Nanobody variants against a Rhodospirillales nucleotidyl transferase domain

This site on the polymerase nucleotidyl transferase domain-containing protein from Rhodospirillales poses a mixed chemical problem: a binder must cover a hydrophobic helical patch while accommodating the charges and exposed backbone beside it.

Target sequence: MNRKQERERRRRGLVDVTVWVPAHKTEAVRRMVSRMERRQPVRRAEVLDRLRNAQEELARFGVAGLSLFGSVGRDEASPKSDIDLLVEFKPGRPSGMFELIDLKRWLEGHLGHPADIVTPTSLKPRLKGRILKEAIRIF

Starting nanobody: QVQLQESGGGLVQPGGSLRLSCAASGSDFSSYDLGWYRQAPGKQRELVAAINKDGSTKYADSVKGRFTISRDNAKNTVYLQMNSLKPEDTAVYYCTALNTATLQQYWGQGTQVTVSS

Predicted starting complex, target first:
Amino acid sequence: MNRKQERERRRRGLVDVTVWVPAHKTEAVRRMVSRMERRQPVRRAEVLDRLRNAQEELARFGVAGLSLFGSVGRDEASPKSDIDLLVEFKPGRPSGMFELIDLKRWLEGHLGHPADIVTPTSLKPRLKGRILKEAIRIF
Amino acid sequence: QVQLQESGGGLVQPGGSLRLSCAASGSDFSSYDLGWYRQAPGKQRELVAAINKDGSTKYADSVKGRFTISRDNAKNTVYLQMNSLKPEDTAVYYCTALNTATLQQYWGQGTQVTVSS
Repeated sequence: MNRKQERERRRRGLVDVTVWVPAHKTEAVRRMVSRMERRQPVRRAEVLDRLRNAQEELARFGVAGLSLFGSVGRDEASPKSDIDLLVEFKPGRPSGMFELIDLKRWLEGHLGHPADIVTPTSLKPRLKGRILKEAIRIF
Repeated sequence: QVQLQESGGGLVQPGGSLRLSCAASGSDFSSYDLGWYRQAPGKQRELVAAINKDGSTKYADSVKGRFTISRDNAKNTVYLQMNSLKPEDTAVYYCTALNTATLQQYWGQGTQVTVSS
């Protein structure tokens, strides 16, 4: 692996690991690791599933409700599409800008793709009706 | 209603320094969390630095050790000192202020920073 490839992998948050496996499982392990390393298409169904299974962790960030919208929500995403999320917070949350920053980072790490967070109060009135109609409630 | 105005952008050579300022009108900054974001052409707007109302700071990994956010509540101003600038720092830089009680977030119009020989 050359230095350019190593730098790229570290920028993506990848690390080297060394494990011992049965010799006959070597190719299965390589395929498993290769699938983890490759960028995956942004699929609506997988985003919904991953976020539904993250409700408890998102609650620790003060998230009370979550909906998916935008190109991913319409199942029209490209690999470069951002994941647009409408977030409803518990009263008194977020406690500040740091919590919003940490939530975005966590979501992007969890989903493996860039994510945009909006709140109902941050939506322009003209767009709010359309976004609320198209949004898919996750929880 | 808060209005934000950035200044201090410009053209600078690699290794150089710039100091961005963002002045607020319409409200007292002391009750707000403040930040700097940047957006390069064709890229998503990204965090650069944030400073909460108690003075605590947070930085993007790419700028740690090179950039410093600070606030002067008496002047209703937030600053970004940018040292050791690199071509990849080229972007439009936006000031933001968050009212944590209402969740209303305000943005400036942006100031261009270009790092080029």

Numbering is sequential along each chain. Initially, binder Asp33, Thr96 and Leu98 surround target Met97, while binder Ala50, Asn52 and Lys58 meet target Phe98. All structures and mutation effects here are inferred from computed predictions, not measured.

Variant 1. Predicted binding with Asp33 to Leu in CDR1 and Asn52 to Ile in CDR2 drops sharply. No reliable complex emerges. Leucine cannot replace the aspartate's hydrogen bond to the target Met97 backbone, a plausible cost, though the change beside target Phe98 may also contribute.

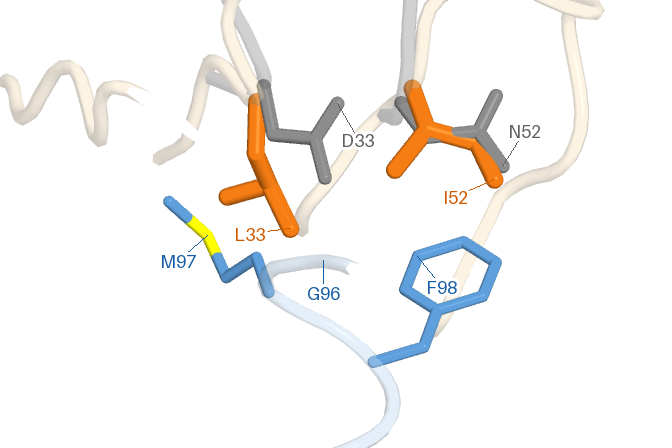
Asp33 to Leu and Asn52 to Ile on the earlier pose, with old side chains gray, new ones orange, and target Gly96, Met97 and Phe98 blue. Throughout, dashed lines are the polar contacts of just the one model drawn; the text follows the consensus of the predictions, so the two can differ.

Variant 2. Our calculations indicate that Lys58 to Asn in CDR2 is roughly neutral toward complex formation. Lysine lies against target Phe98 and Ile101 and pairs with Asp102. Asparagine, in a different pose, hydrogen-bonds to the target Ser95 backbone, perhaps compensating. The starting design remains the current lead.

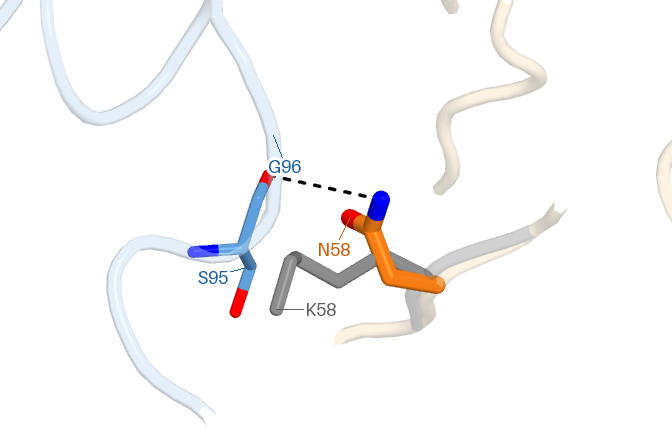
Lys58 to Asn in the new pose, with target Ser95 and Gly96.

Variant 3. Modeling suggests that, with Leu98 to Pro and Gln104 to Tyr in CDR3, the binder loses affinity. Leucine rests on target Met97 and glutamine grazes target Thr121, but the variant cannot be placed reliably. Proline may distort the loop, although the two effects are not separated.

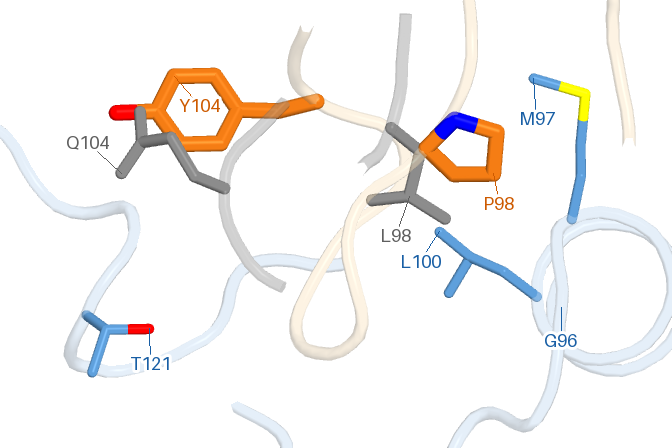
Leu98 to Pro and Gln104 to Tyr, with target Gly96, Met97, Leu100 and Thr121.

Variant 4. With Gly35 to Leu in CDR1 and Thr102 to Ser in CDR3, predicted binding falls steeply. The original residues only brush target Met97 and Thr121, respectively, and the pose becomes uncertain. One possibility is that leucine needs room that the glycine site lacks.

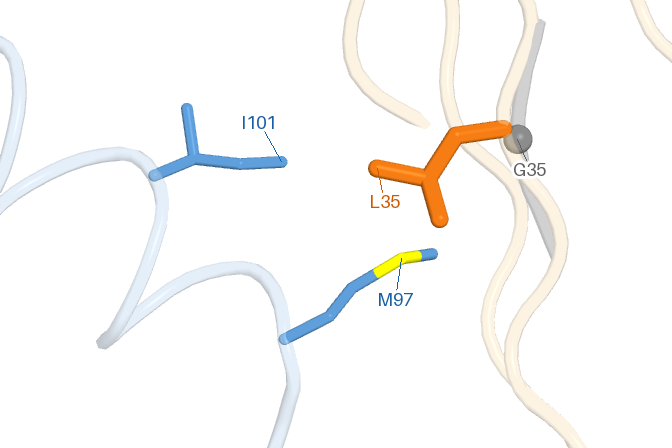
Gly35 to Leu, with target Met97 and Ile101.

Variant 5. Our calculations indicate that Asp33 to Thr strongly disfavors complex formation. No dependable pose remains. The neutral, branched threonine probably substitutes poorly for a carboxylate that accepts a hydrogen bond from the target Met97 backbone.

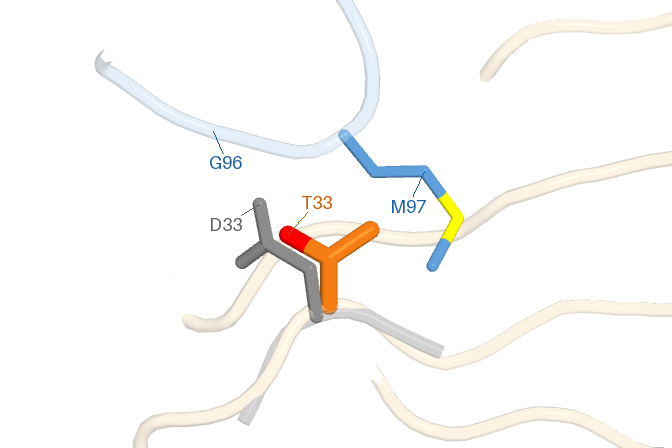
Asp33 to Thr on the earlier pose, with target Gly96 and Met97.

Variant 6. Modeling suggests that Asp33 to Asn costs the binder affinity. The nanobody docks differently, with asparagine against target Phe98 and the bond to target Met97 gone. Since the shape is nearly conserved, charge may matter in the starting pose, as it often does near a helix's amino end.

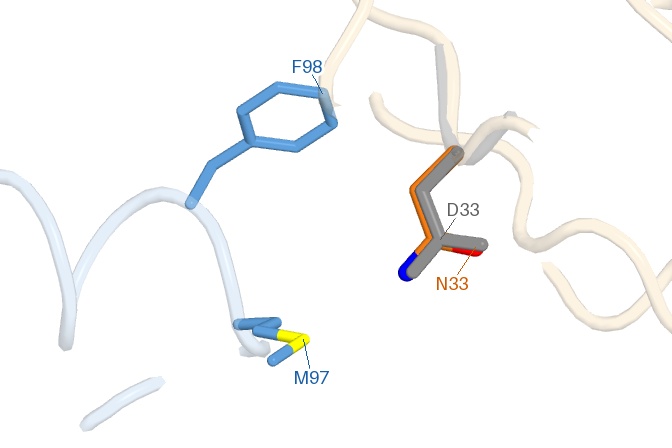
Asp33 to Asn in the new pose, with target Met97 and Phe98.

Variant 7. Predicted binding with Thr100 to Glu in CDR3 goes down. Threonine skims target Pro94, Ser95 and Gly96, whereas glutamate lies against target Met97 in another pose. A charge beside that nonpolar side chain may be costly to desolvate.

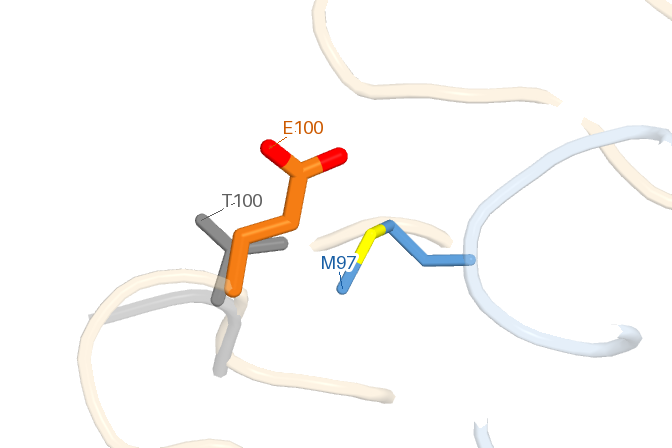
Thr100 to Glu in the new pose, with target Met97.

Variant 8. Our calculations indicate that Thr96 to Ile in CDR3 heavily disfavors the complex. Threonine already touches target Met97, and isoleucine leaves no convincing arrangement. The extra bulk may outweigh any hydrophobic benefit.

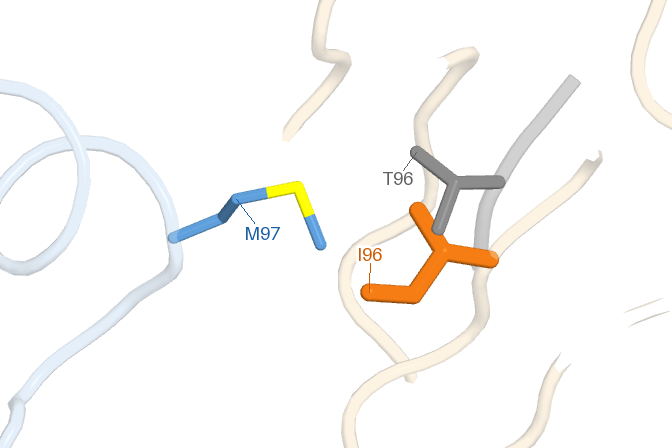
Thr96 to Ile, with target Met97.

Variant 9. Modeling suggests that, with Asn99 to Asp in CDR3, the binder roughly retains its affinity. Neither residue consistently reaches the target, which may explain the tolerance. The mutation is not kept.

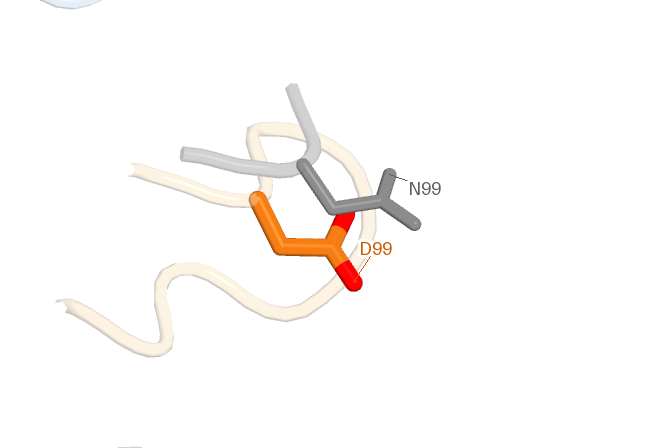
Asn99 to Asp, with no target residue near enough to draw.

Variant 10. With Asn52 to Gln in CDR2 and Leu103 to Glu in CDR3, predicted binding goes up. Glutamine stays on target Phe98, while position 103 trades contact with target Pro94 for a hydrogen bond to the target Gly92 backbone. As the pose shifts, binder Lys43 forms a salt bridge with target Asp82, and binder Gln44 leaves that aspartate for target Phe69 and Asp116. Binder Asp33 loses its hold on target Met97. Neither mutation can be credited alone, and both enter the current lead.

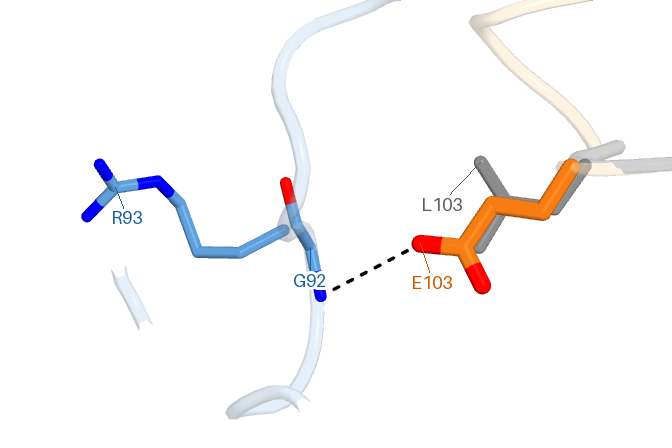
Leu103 to Glu in the new pose, with target Gly92 and Arg93.

Variant 11. Our calculations indicate that Ala50 to Lys with Glu103 to Ser strongly disfavors association. The docking becomes unreliable. Alanine sits against target Met97 and Phe98, where a long, charged side chain probably fits badly, but removing the glutamate bonded to target Gly92 could also matter.

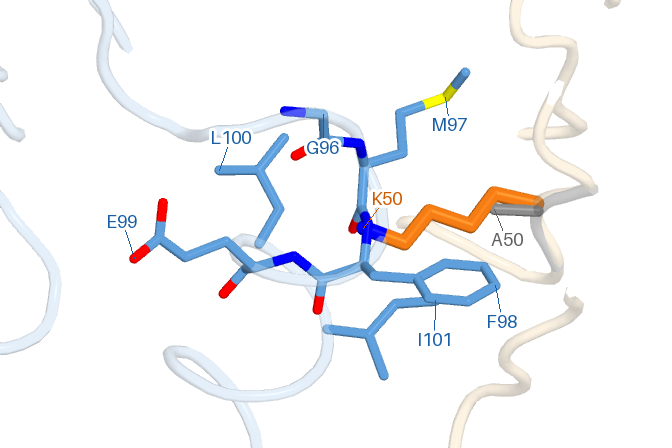
Ala50 to Lys on the earlier pose, with target Gly96 through Ile101.

Variant 12. Modeling suggests that, with Thr96 to Ser, the binder gains affinity. Serine only grazes target Met97, and binder Leu98 gains contact with target Gly96. Together with the isoleucine result, this implies that the methionine needs room. Ser96 joins the current lead.

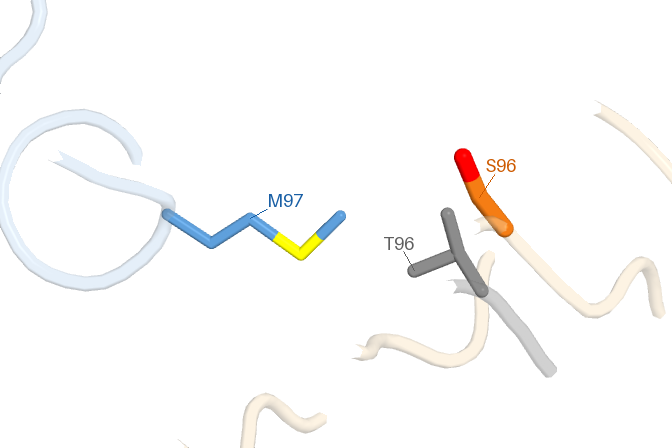
Thr96 to Ser, with target Met97.

Variant 13. Predicted binding with Tyr32 to Leu in CDR1 and Ala97 to Val in CDR3 rises. Before and after, binder position 32 makes no lasting contact and position 97 just brushes target Met97. Binder Glu46 loses its salt bridge to target Lys104, binder Leu98 its contact with target Gly96, and binder Glu103 its bond to target Gly92. The contacts do not explain the gain. Both mutations are carried forward.

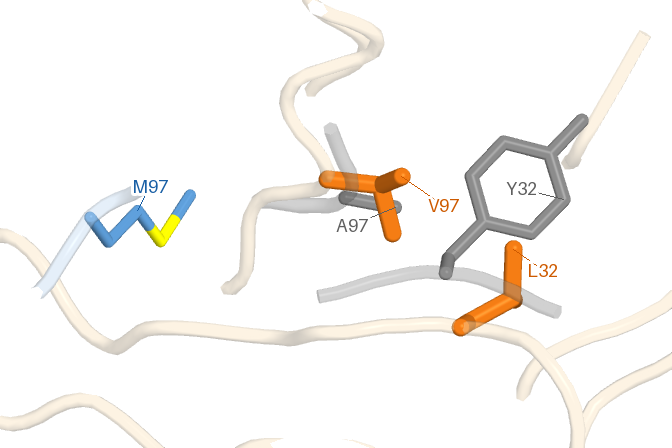
Ala97 to Val and Tyr32 to Leu, with target Met97.

Variant 14. Our calculations indicate that Lys58 to Leu with Tyr59 to Arg in CDR2 greatly disfavors complex formation. The lysine's salt bridge to target Asp102 and the tyrosine's backbone hydrogen bond to target Arg105 disappear. In a different pose, leucine meets target Ser95 and Gly96, and arginine finds no stable partner. Asparagine was tolerated at 58 earlier, so losing lysine may not be the whole cause.

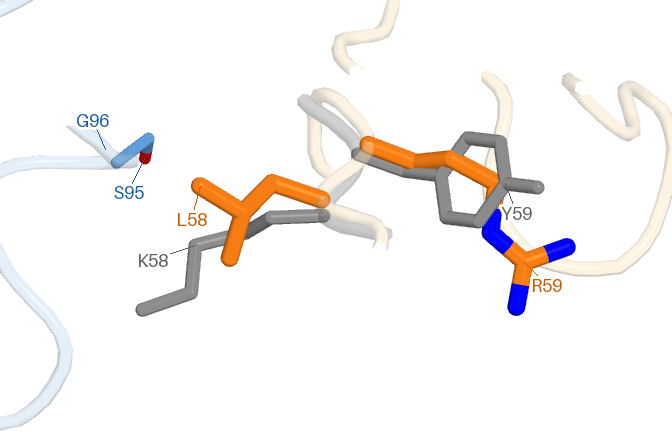
Lys58 to Leu and Tyr59 to Arg in the new pose, with target Ser95 and Gly96.

Variant 15. Modeling suggests that, with Ala50 to Val, the binder loses much affinity. Valine reaches target Ile101 as well as Met97 and Phe98, and binder Asp33 regains its bond to target Met97. However, the pose shifts, separating binder Gln39, Lys43 and Gln44 from target Lys124, Asp82 and Val118, respectively. The added bulk seems to displace the framework.

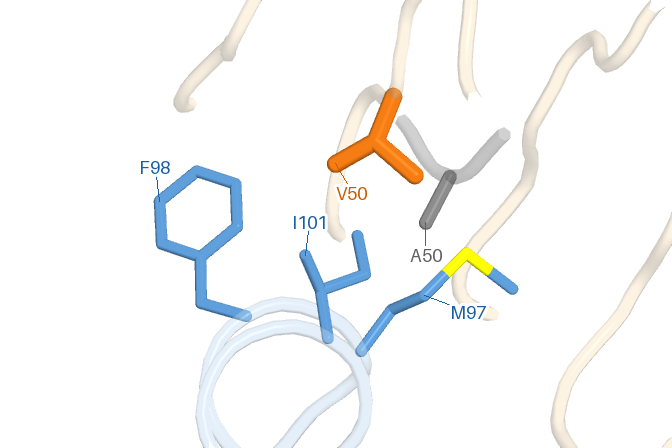
Ala50 to Val, with target Met97, Phe98 and Ile101.

Variant 16. With Thr57 to Lys in CDR2, predicted binding stays about level. Either side chain only glances off target Phe98, suggesting a peripheral position. The current lead is unchanged.

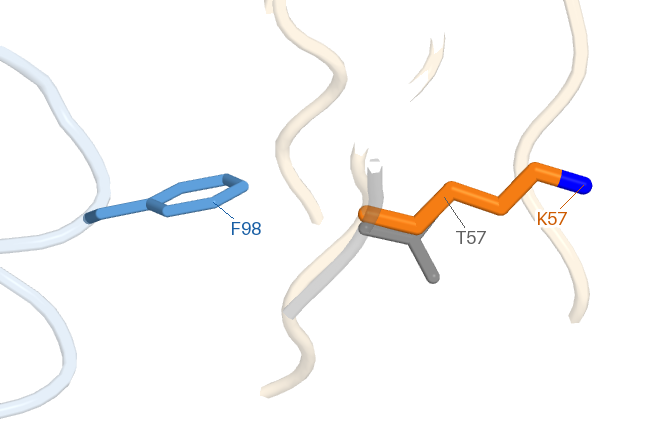
Thr57 to Lys, with target Phe98.

The best design is variant 13, predicted to bind far better than the start, with a confidently modeled interface. It carries Tyr32 to Leu, Asn52 to Gln, Thr96 to Ser, Ala97 to Val and Leu103 to Glu.

Final sequence: QVQLQESGGGLVQPGGSLRLSCAASGSDFSSLDLGWYRQAPGKQRELVAAIQKDGSTKYADSVKGRFTISRDNAKNTVYLQMNSLKPEDTAVYYCSVLNTATEQQYWGQGTQVTVSS

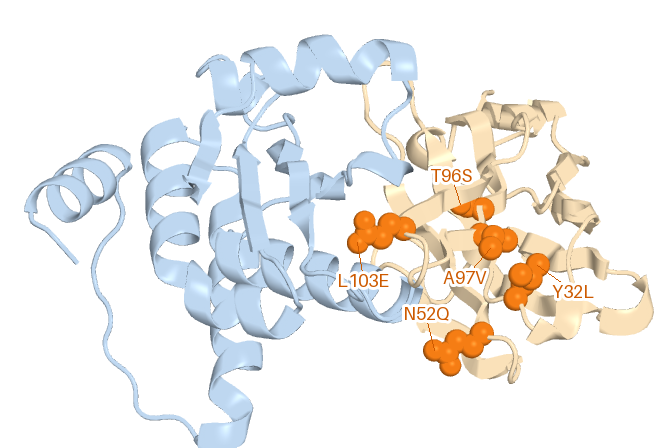
The final complex, with the target pale blue, the binder pale orange and the mutated side chains as orange spheres.

The predictions favor a binder that covers target Met97, Phe98 and Ile101 without crowding them. Binder Leu47 and Leu98 supply nonpolar surface, Gln52 and Lys58 flank the phenylalanine, and positions 50 and 96 do best small, as alanine and serine.

Polar contacts surround this core. Binder Lys58 pairs with target Asp102, while binder Asp61 and the Tyr59 backbone engage target Arg105. In the framework, Lys43 pairs with target Asp82, Gln39 and Tyr94 bond to target Lys124, and Arg45 and Trp107 bond to the target backbone at Ser122 and Thr121, though none of these framework residues is tested by mutation.

The predictions argue against bulk at binder positions 50 and 96 and, at least in the starting pose, against replacing Asp33. Paired mutations add more tentative warnings against leucine at 35, proline at 98, and leucine at 58 with arginine at 59. Throughout, they favor overall fit above extra contact at any one position.